# Side-chain changes in a minibinder against ElaA

The starting design is a helical minibinder of 92 residues, modelled with its first helix lying against the target, protein ElaA.

Target sequence: MVNWKVSKLSNLSATQLYELIQLRINVFVVEQNCPYSELDGKDLNEGVKHLIGTTKSGEVMAYARLLPPGVSYASPSIGRVIVKNTYRTGGMGHQLIAKSVSECEKTWPEQDITISAQQHLQSFYSQHGFKVIGEPYLEDSIPHLKMIRTAS

Starting binder sequence: GEEKEILREFLRVLGRILYSVSVFGGELSEEVKELIEKVRKEVKKLIKNPDGKSVVKVYEYALEKMKEIAPDLPEFIQKLKEQLEILKKKLQ

Structure prediction before any mutation:
């Protein structure tokens, strides 16, 4: 049902890029009522991958940003985790994270994966092999946990 | 002022918790989906000019409804409870 693709920013068509940016802004700025500069410059780093899930008709339904080592952490990281509002059913969040981990392992083999997870999602990410490192901290007024999935 | 910006922060946190339920909460009943939409609309309304009583009221509503219709989502329910208690303390 979901067609998964991993793309560099430069390999997206203008329409695909527009839809991606629209999705991120609608979720993180509009839906969450949080005015901030969602385009943080990290998308322009060499090696950044965009994991995009689409319907058979090509409508974007899920997205994650996969950052290479050295951009946010020494290891690769997963962020900007989105499931489009109309597709937030049936464990889509789990499928997206499982695919994100798989793509990180493929792109940057033998590397840990690091995330900054909202604390109340600890159990969710633990199901994907992430373990808590350190103490909680506040990010956007929500307690977060640094979590690392160790390379095999 | 400063109090209103604090209240906006609590409303933004509420929105992020609801987003988390919608993405990571598994298979959601229609009742839970309706609750999320109702609270999201109220947050959007309140964030323009919030007041303490109204923000407490929307938190209490979300918490009580989640306990009633989604008891299988305890981590989200606990987070709502924690945020509400922090909010009430800041308003004393």

Early in helix 1, binder E9, R12, V13 and R16 meet target Q32, N33, C34, S141 and I142. Further along, binder S20 hydrogen-bonds to target H120, while binder Y19, V23 and F24 cover a largely hydrophobic target surface that includes V27, V81, V83, L121 and F124. From helix 4, binder F76 and K79 also lean on target H120. All structures and binding outcomes described here are computed rather than measured. Each mutant is compared with the parent sequence, the best design up to that point.

## R12S

R12S is predicted to be affinity-neutral. Binder R12 hydrogen-bonds to the backbone of target N33 and rests against N33 and C34. Serine gives up the C34 contact but bonds to the target backbone at both Q32 and N33, suggesting that a small polar residue suffices here. The parent sequence is retained.

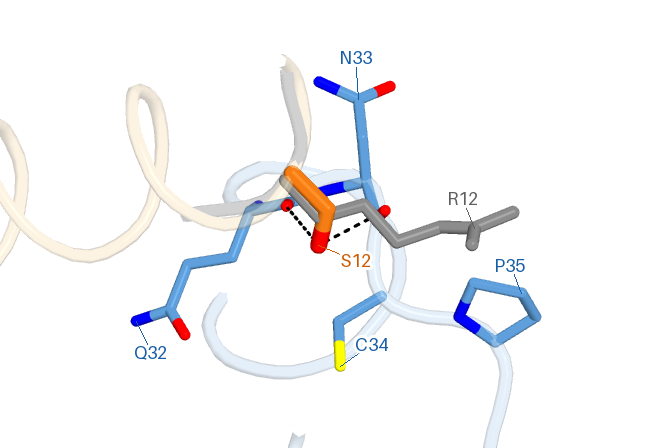
R12S beside target Q32, N33, C34 and P35, with the old side chain gray, the new one orange and target residues blue. The close-ups each come from a single predicted structure, whose polar contacts are dashed; the description keeps to bonds found in a majority of the models.

## R40E

With R40E, binding is expected to decrease relative to the parent sequence. Binder R40, in helix 2, only grazes target E31, and the mutant cannot be placed reliably on the target. Repulsion between the two glutamates is a plausible cause, and R40 stays.

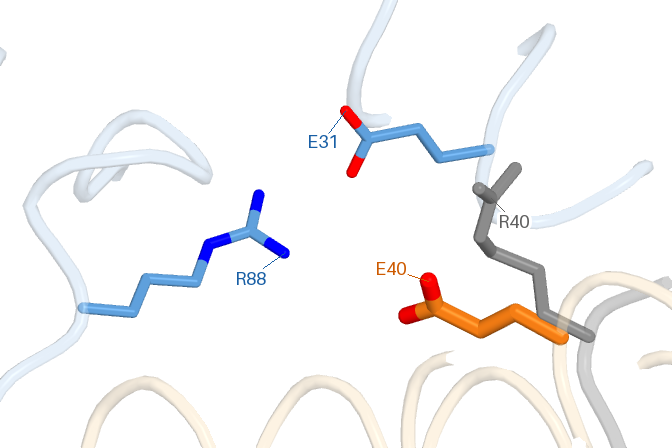
R40E with target E31 and R88.

## L28Y

In this binder, L28Y boosts predicted binding. The leucine, in the loop after helix 1, makes no consistent contact with the target, whereas tyrosine hydrogen-bonds to the backbone of target R88. Its longer reach and hydroxyl group probably supply a new anchor. Binder R40 also settles against target E31, and L28Y is carried forward.

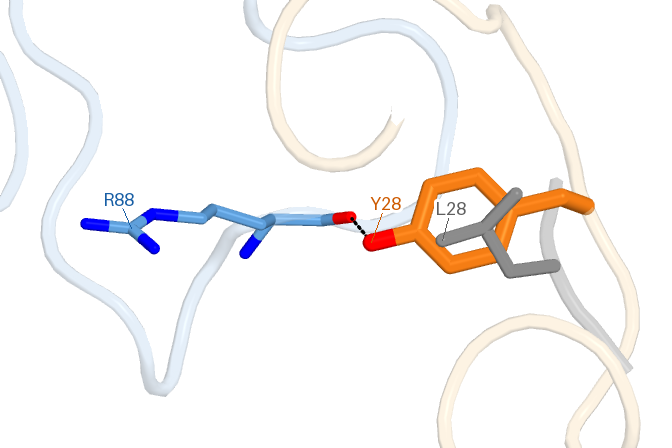
L28Y beside target R88.

## V21A

The V21A mutant has a predicted affinity far below that of the parent sequence and is discarded. Binder V21, in helix 1, has no persistent target contact, and the mutant yields no reliable binding mode. Contacts do not explain the loss, although valine may support the binder's own packing.

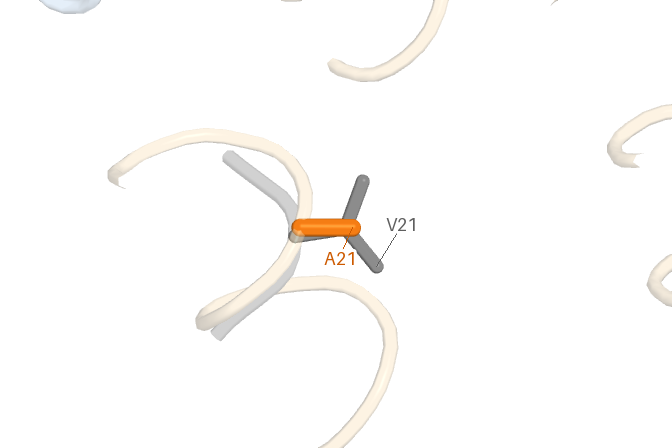
V21A, with no target residue near enough to be drawn.

## R40E with Y28 present

One would expect R40E to bind more weakly than the parent sequence. Here binder R40 forms a salt bridge with target E31, despite lying near the positive target R88. Glutamate cannot form that bridge, which may explain why the mutant's placement is uncertain. Arginine is kept.

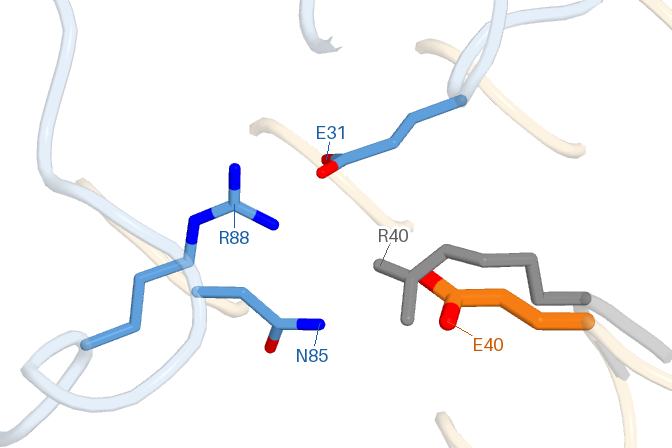
R40E with target E31, N85 and R88.

## R16E

Introduced into the binder, R16E severely compromises predicted affinity and is rejected. Binder R16, midway along helix 1, lies against target Q32, D140 and I142. No dependable complex emerges for the mutant, but a shorter, acidic side chain would presumably lose packing and repel target D140.

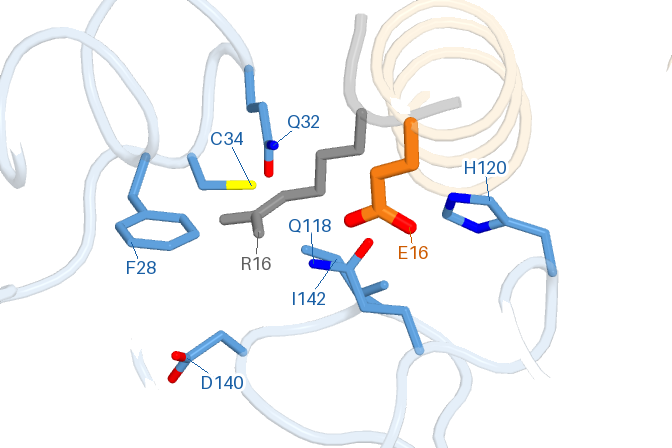
R16E among target residues including Q32, D140 and I142.

## R12E

R12E is computed to be affinity-reducing and is not adopted. Binder R12 engages target N33 and C34, while the mutant has no well-defined placement. Since serine is tolerated here, the likelier problem is the added carboxylate, which cannot donate hydrogen bonds to backbone carbonyls, rather than the missing positive charge.

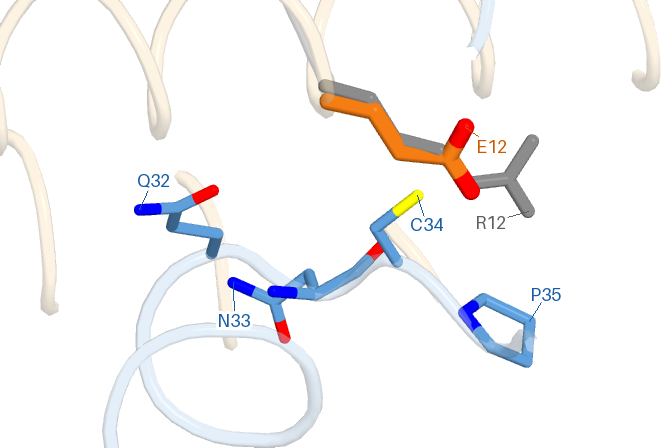
R12E beside target Q32, N33, C34 and P35.

## K79F

Once K79F is introduced, binding is expected to increase. In helix 4, binder K79 rests on target H120, whereas phenylalanine lies against target I142 and P143, a nonpolar patch that plausibly suits an aromatic ring. The gain comes even though binder R12 loses its contacts with target N33 and binder Y28 its hydrogen bond to target R88. K79F joins the parent sequence.

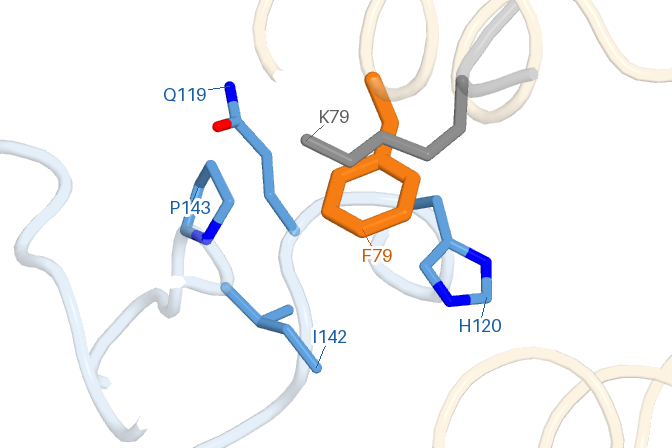
K79F with target Q119, H120, I142 and P143.

## R40E with Y28 and F79 present

In this background, R40E reduces predicted binding and is again set aside. Binder R40 hydrogen-bonds to the backbone of target E31, and glutamate replaces that bond with a close approach of two negative charges. This supports repulsion as the cause, which new contacts from binder R12 and F76 apparently fail to offset.

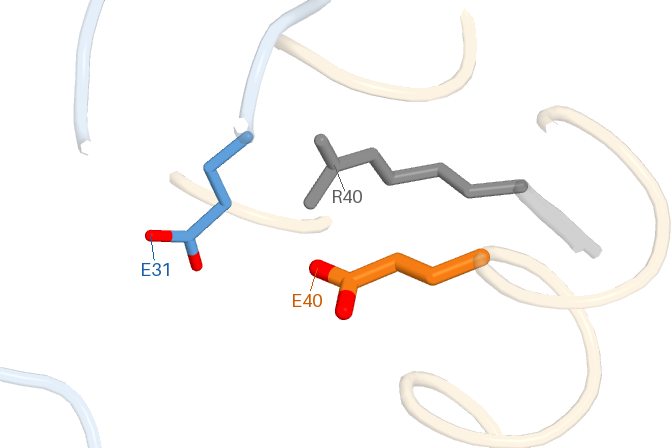
R40E near target E31, with the old binder superimposed on the new pose.

## V13K and Y19Q

The mutant carrying V13K and Y19Q shows a large decrease in computed affinity. In helix 1, binder V13 touches target I142, while binder Y19 lies against target V27, Q32 and R88 and bonds to the target backbone at V81 and V83. The mutant cannot be positioned with confidence. Losing so well connected a tyrosine could be costly, but the two effects are not separated, and neither mutation is kept.

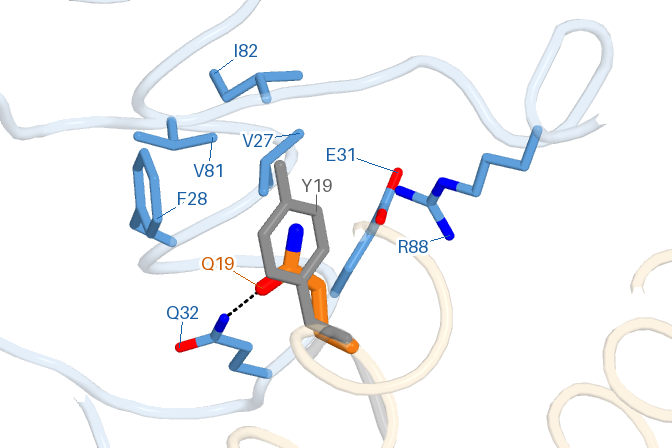
Y19Q among target residues including V27, Q32, V81 and R88.

## V21A with F79 present

Compared with the parent sequence, V21A would be expected to bind more weakly. Binder V21 brushes target H120, and alanine makes no lasting contact. Despite some new packing elsewhere, binder R16 loses a salt bridge to target D140 and binder Y19 its bond to target V83, hinting at an indirect effect on how helix 1 sits. Valine remains.

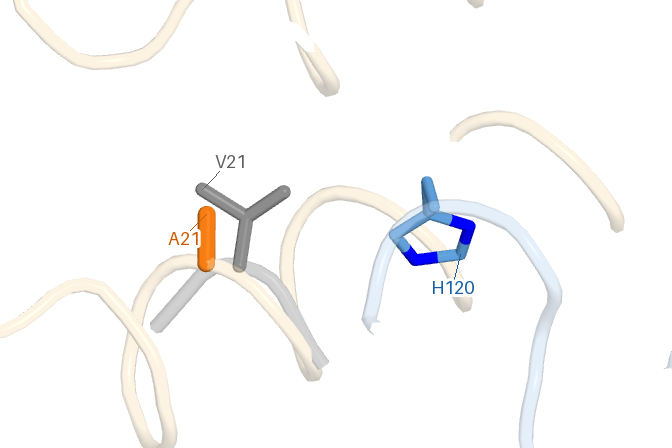
V21A near target H120.

## R12S and V13K

Introduced together, R12S and V13K give a greatly improved predicted affinity. Binder S12 exchanges the arginine's packing against target C34 and P35 for hydrogen bonds to the target backbone at Q32 and N33. Binder K13 preserves the valine's contact with target I142 and adds packing and a backbone hydrogen bond at target S141, as suits a hydrocarbon stem ending in an amine. Binder R40 also regains its salt bridge to target E31, although binder E9, R16 and S20 lose contacts.

R12S alone is neutral in an earlier background and V13K is never tested alone, so the credit belongs to the pair. Both are carried forward.

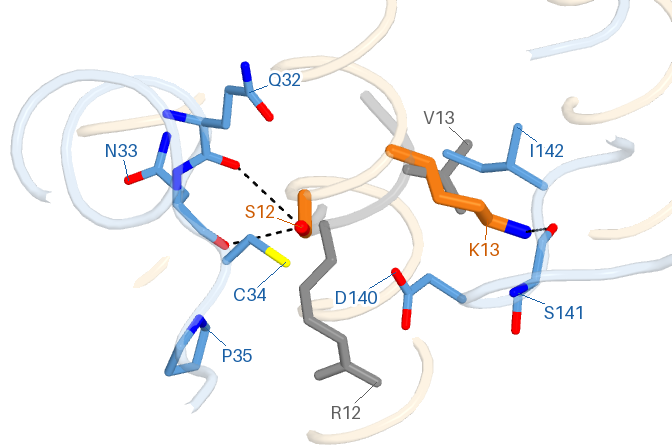
R12S and V13K with target residues including Q32, N33, S141 and I142.

## S12K and V23F

The combination of S12K and V23F is predicted to be strongly affinity-reducing and is dropped. Binder S12 bonds to the backbone of target Q32 and N33, and binder V23, late in helix 1, fits against target V83 and R88. The mutant gives no trustworthy complex. Since binder position 12 accommodates arginine, crowding by phenylalanine seems the likelier cause, though neither mutation is isolated.

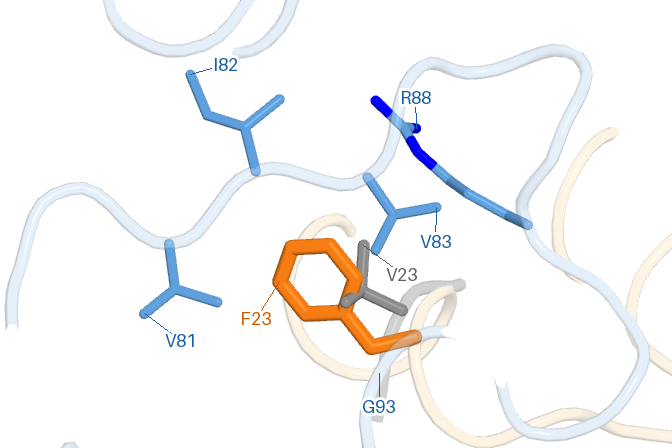
V23F with target V81, I82, V83, R88 and G93.

## V21A with S12 and K13 present

When V21A is made in this parent sequence, binding is expected to fall sharply. Neither valine nor alanine contacts the target consistently, and binder Y19 and S20 even gain contacts, so the interface offers no explanation. A structural role within the binder remains possible, and V21 is retained.

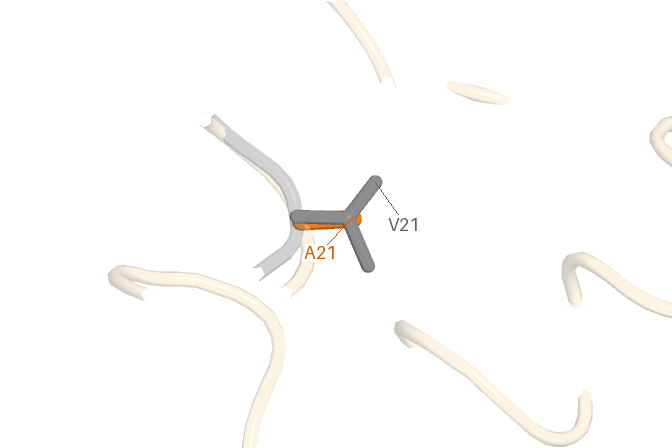
V21A, with no target residue within drawing distance.

## E27T

In this binder, E27T leaves predicted binding essentially unaltered. Binder E27, in the loop after helix 1, only skims target G90. Threonine has no regular target partner, while neighbouring binder Y28 comes to rest on target R88. The glutamate appears to contribute little, and the parent sequence stands.

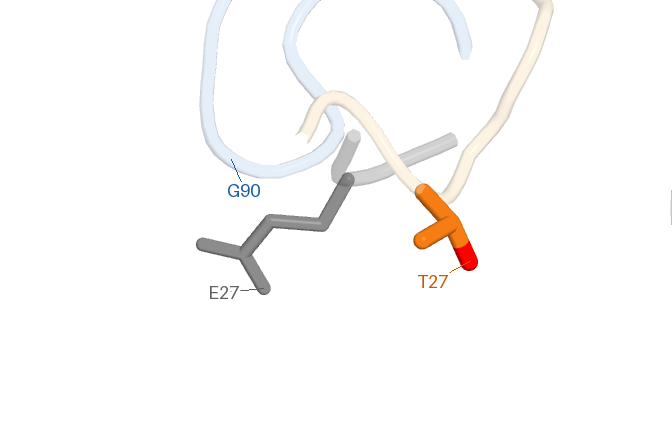
E27T near target G90.

## I47R

The I47R mutant has a higher predicted affinity than the parent sequence. In helix 2, binder I47 touches target N33. Arginine maintains that contact, adds a hydrogen bond to the N33 backbone and reaches target P35, so its length and donor groups probably suit this loop. Binder V43 also meets target N33, while binder S12 loses its bond to target Q32. I47R is kept.

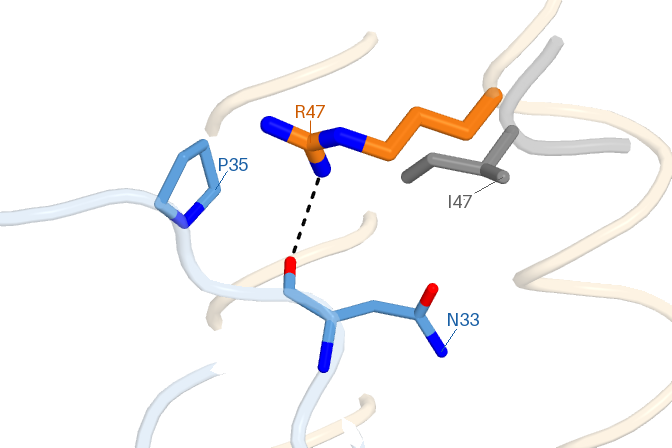
I47R beside target N33 and P35.

## The resulting design and what ElaA favors

The best design overall combines R12S, V13K, L28Y, I47R and K79F. Its interface is modelled with confidence, and it is predicted to bind far better than the starting design.

Final binder sequence: GEEKEILREFLSKLGRILYSVSVFGGEYSEEVKELIEKVRKEVKKLRKNPDGKSVVKVYEYALEKMKEIAPDLPEFIQFLKEQLEILKKKLQ

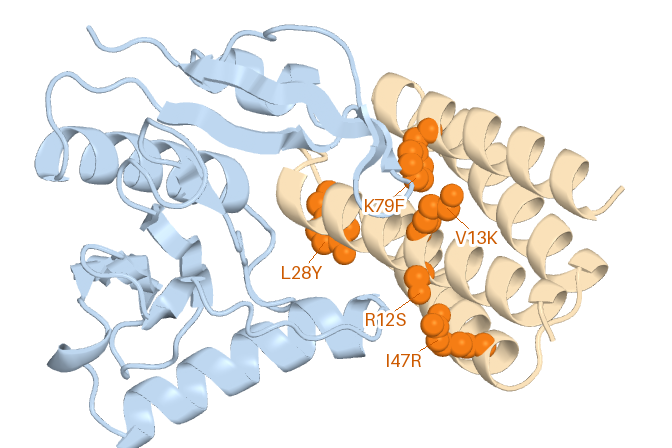
The final complex, with the target pale blue, the binder pale orange and side chains that differ from the start as orange spheres.

The predictions favor an interface built on binder helix 1, with aromatic Y19 and F24 and compact V23 covering the hydrophobic target surface around V81 and V83, and small, polar S20 bonding to target H120. From helix 4, binder F76 and F79 extend the aromatic packing across target H120, L121 and I142.

Around this core, they favor hydrogen-bond donors that reach the backbone of target loops: binder S12 and R47 at target N33, and binder K13, adopted together with S12, beside target S141. Tyrosine is preferred to leucine at binder position 28, next to target R88. Binder positions 16 and 40 are best served by arginines facing target D140 and E31, respectively.

The predictions disfavor glutamate at binder positions 12, 16 and 40, and alanine in place of binder V21, even though that valine scarcely meets the target. Y19Q and V23F also warrant caution, although each is seen only alongside a second mutation.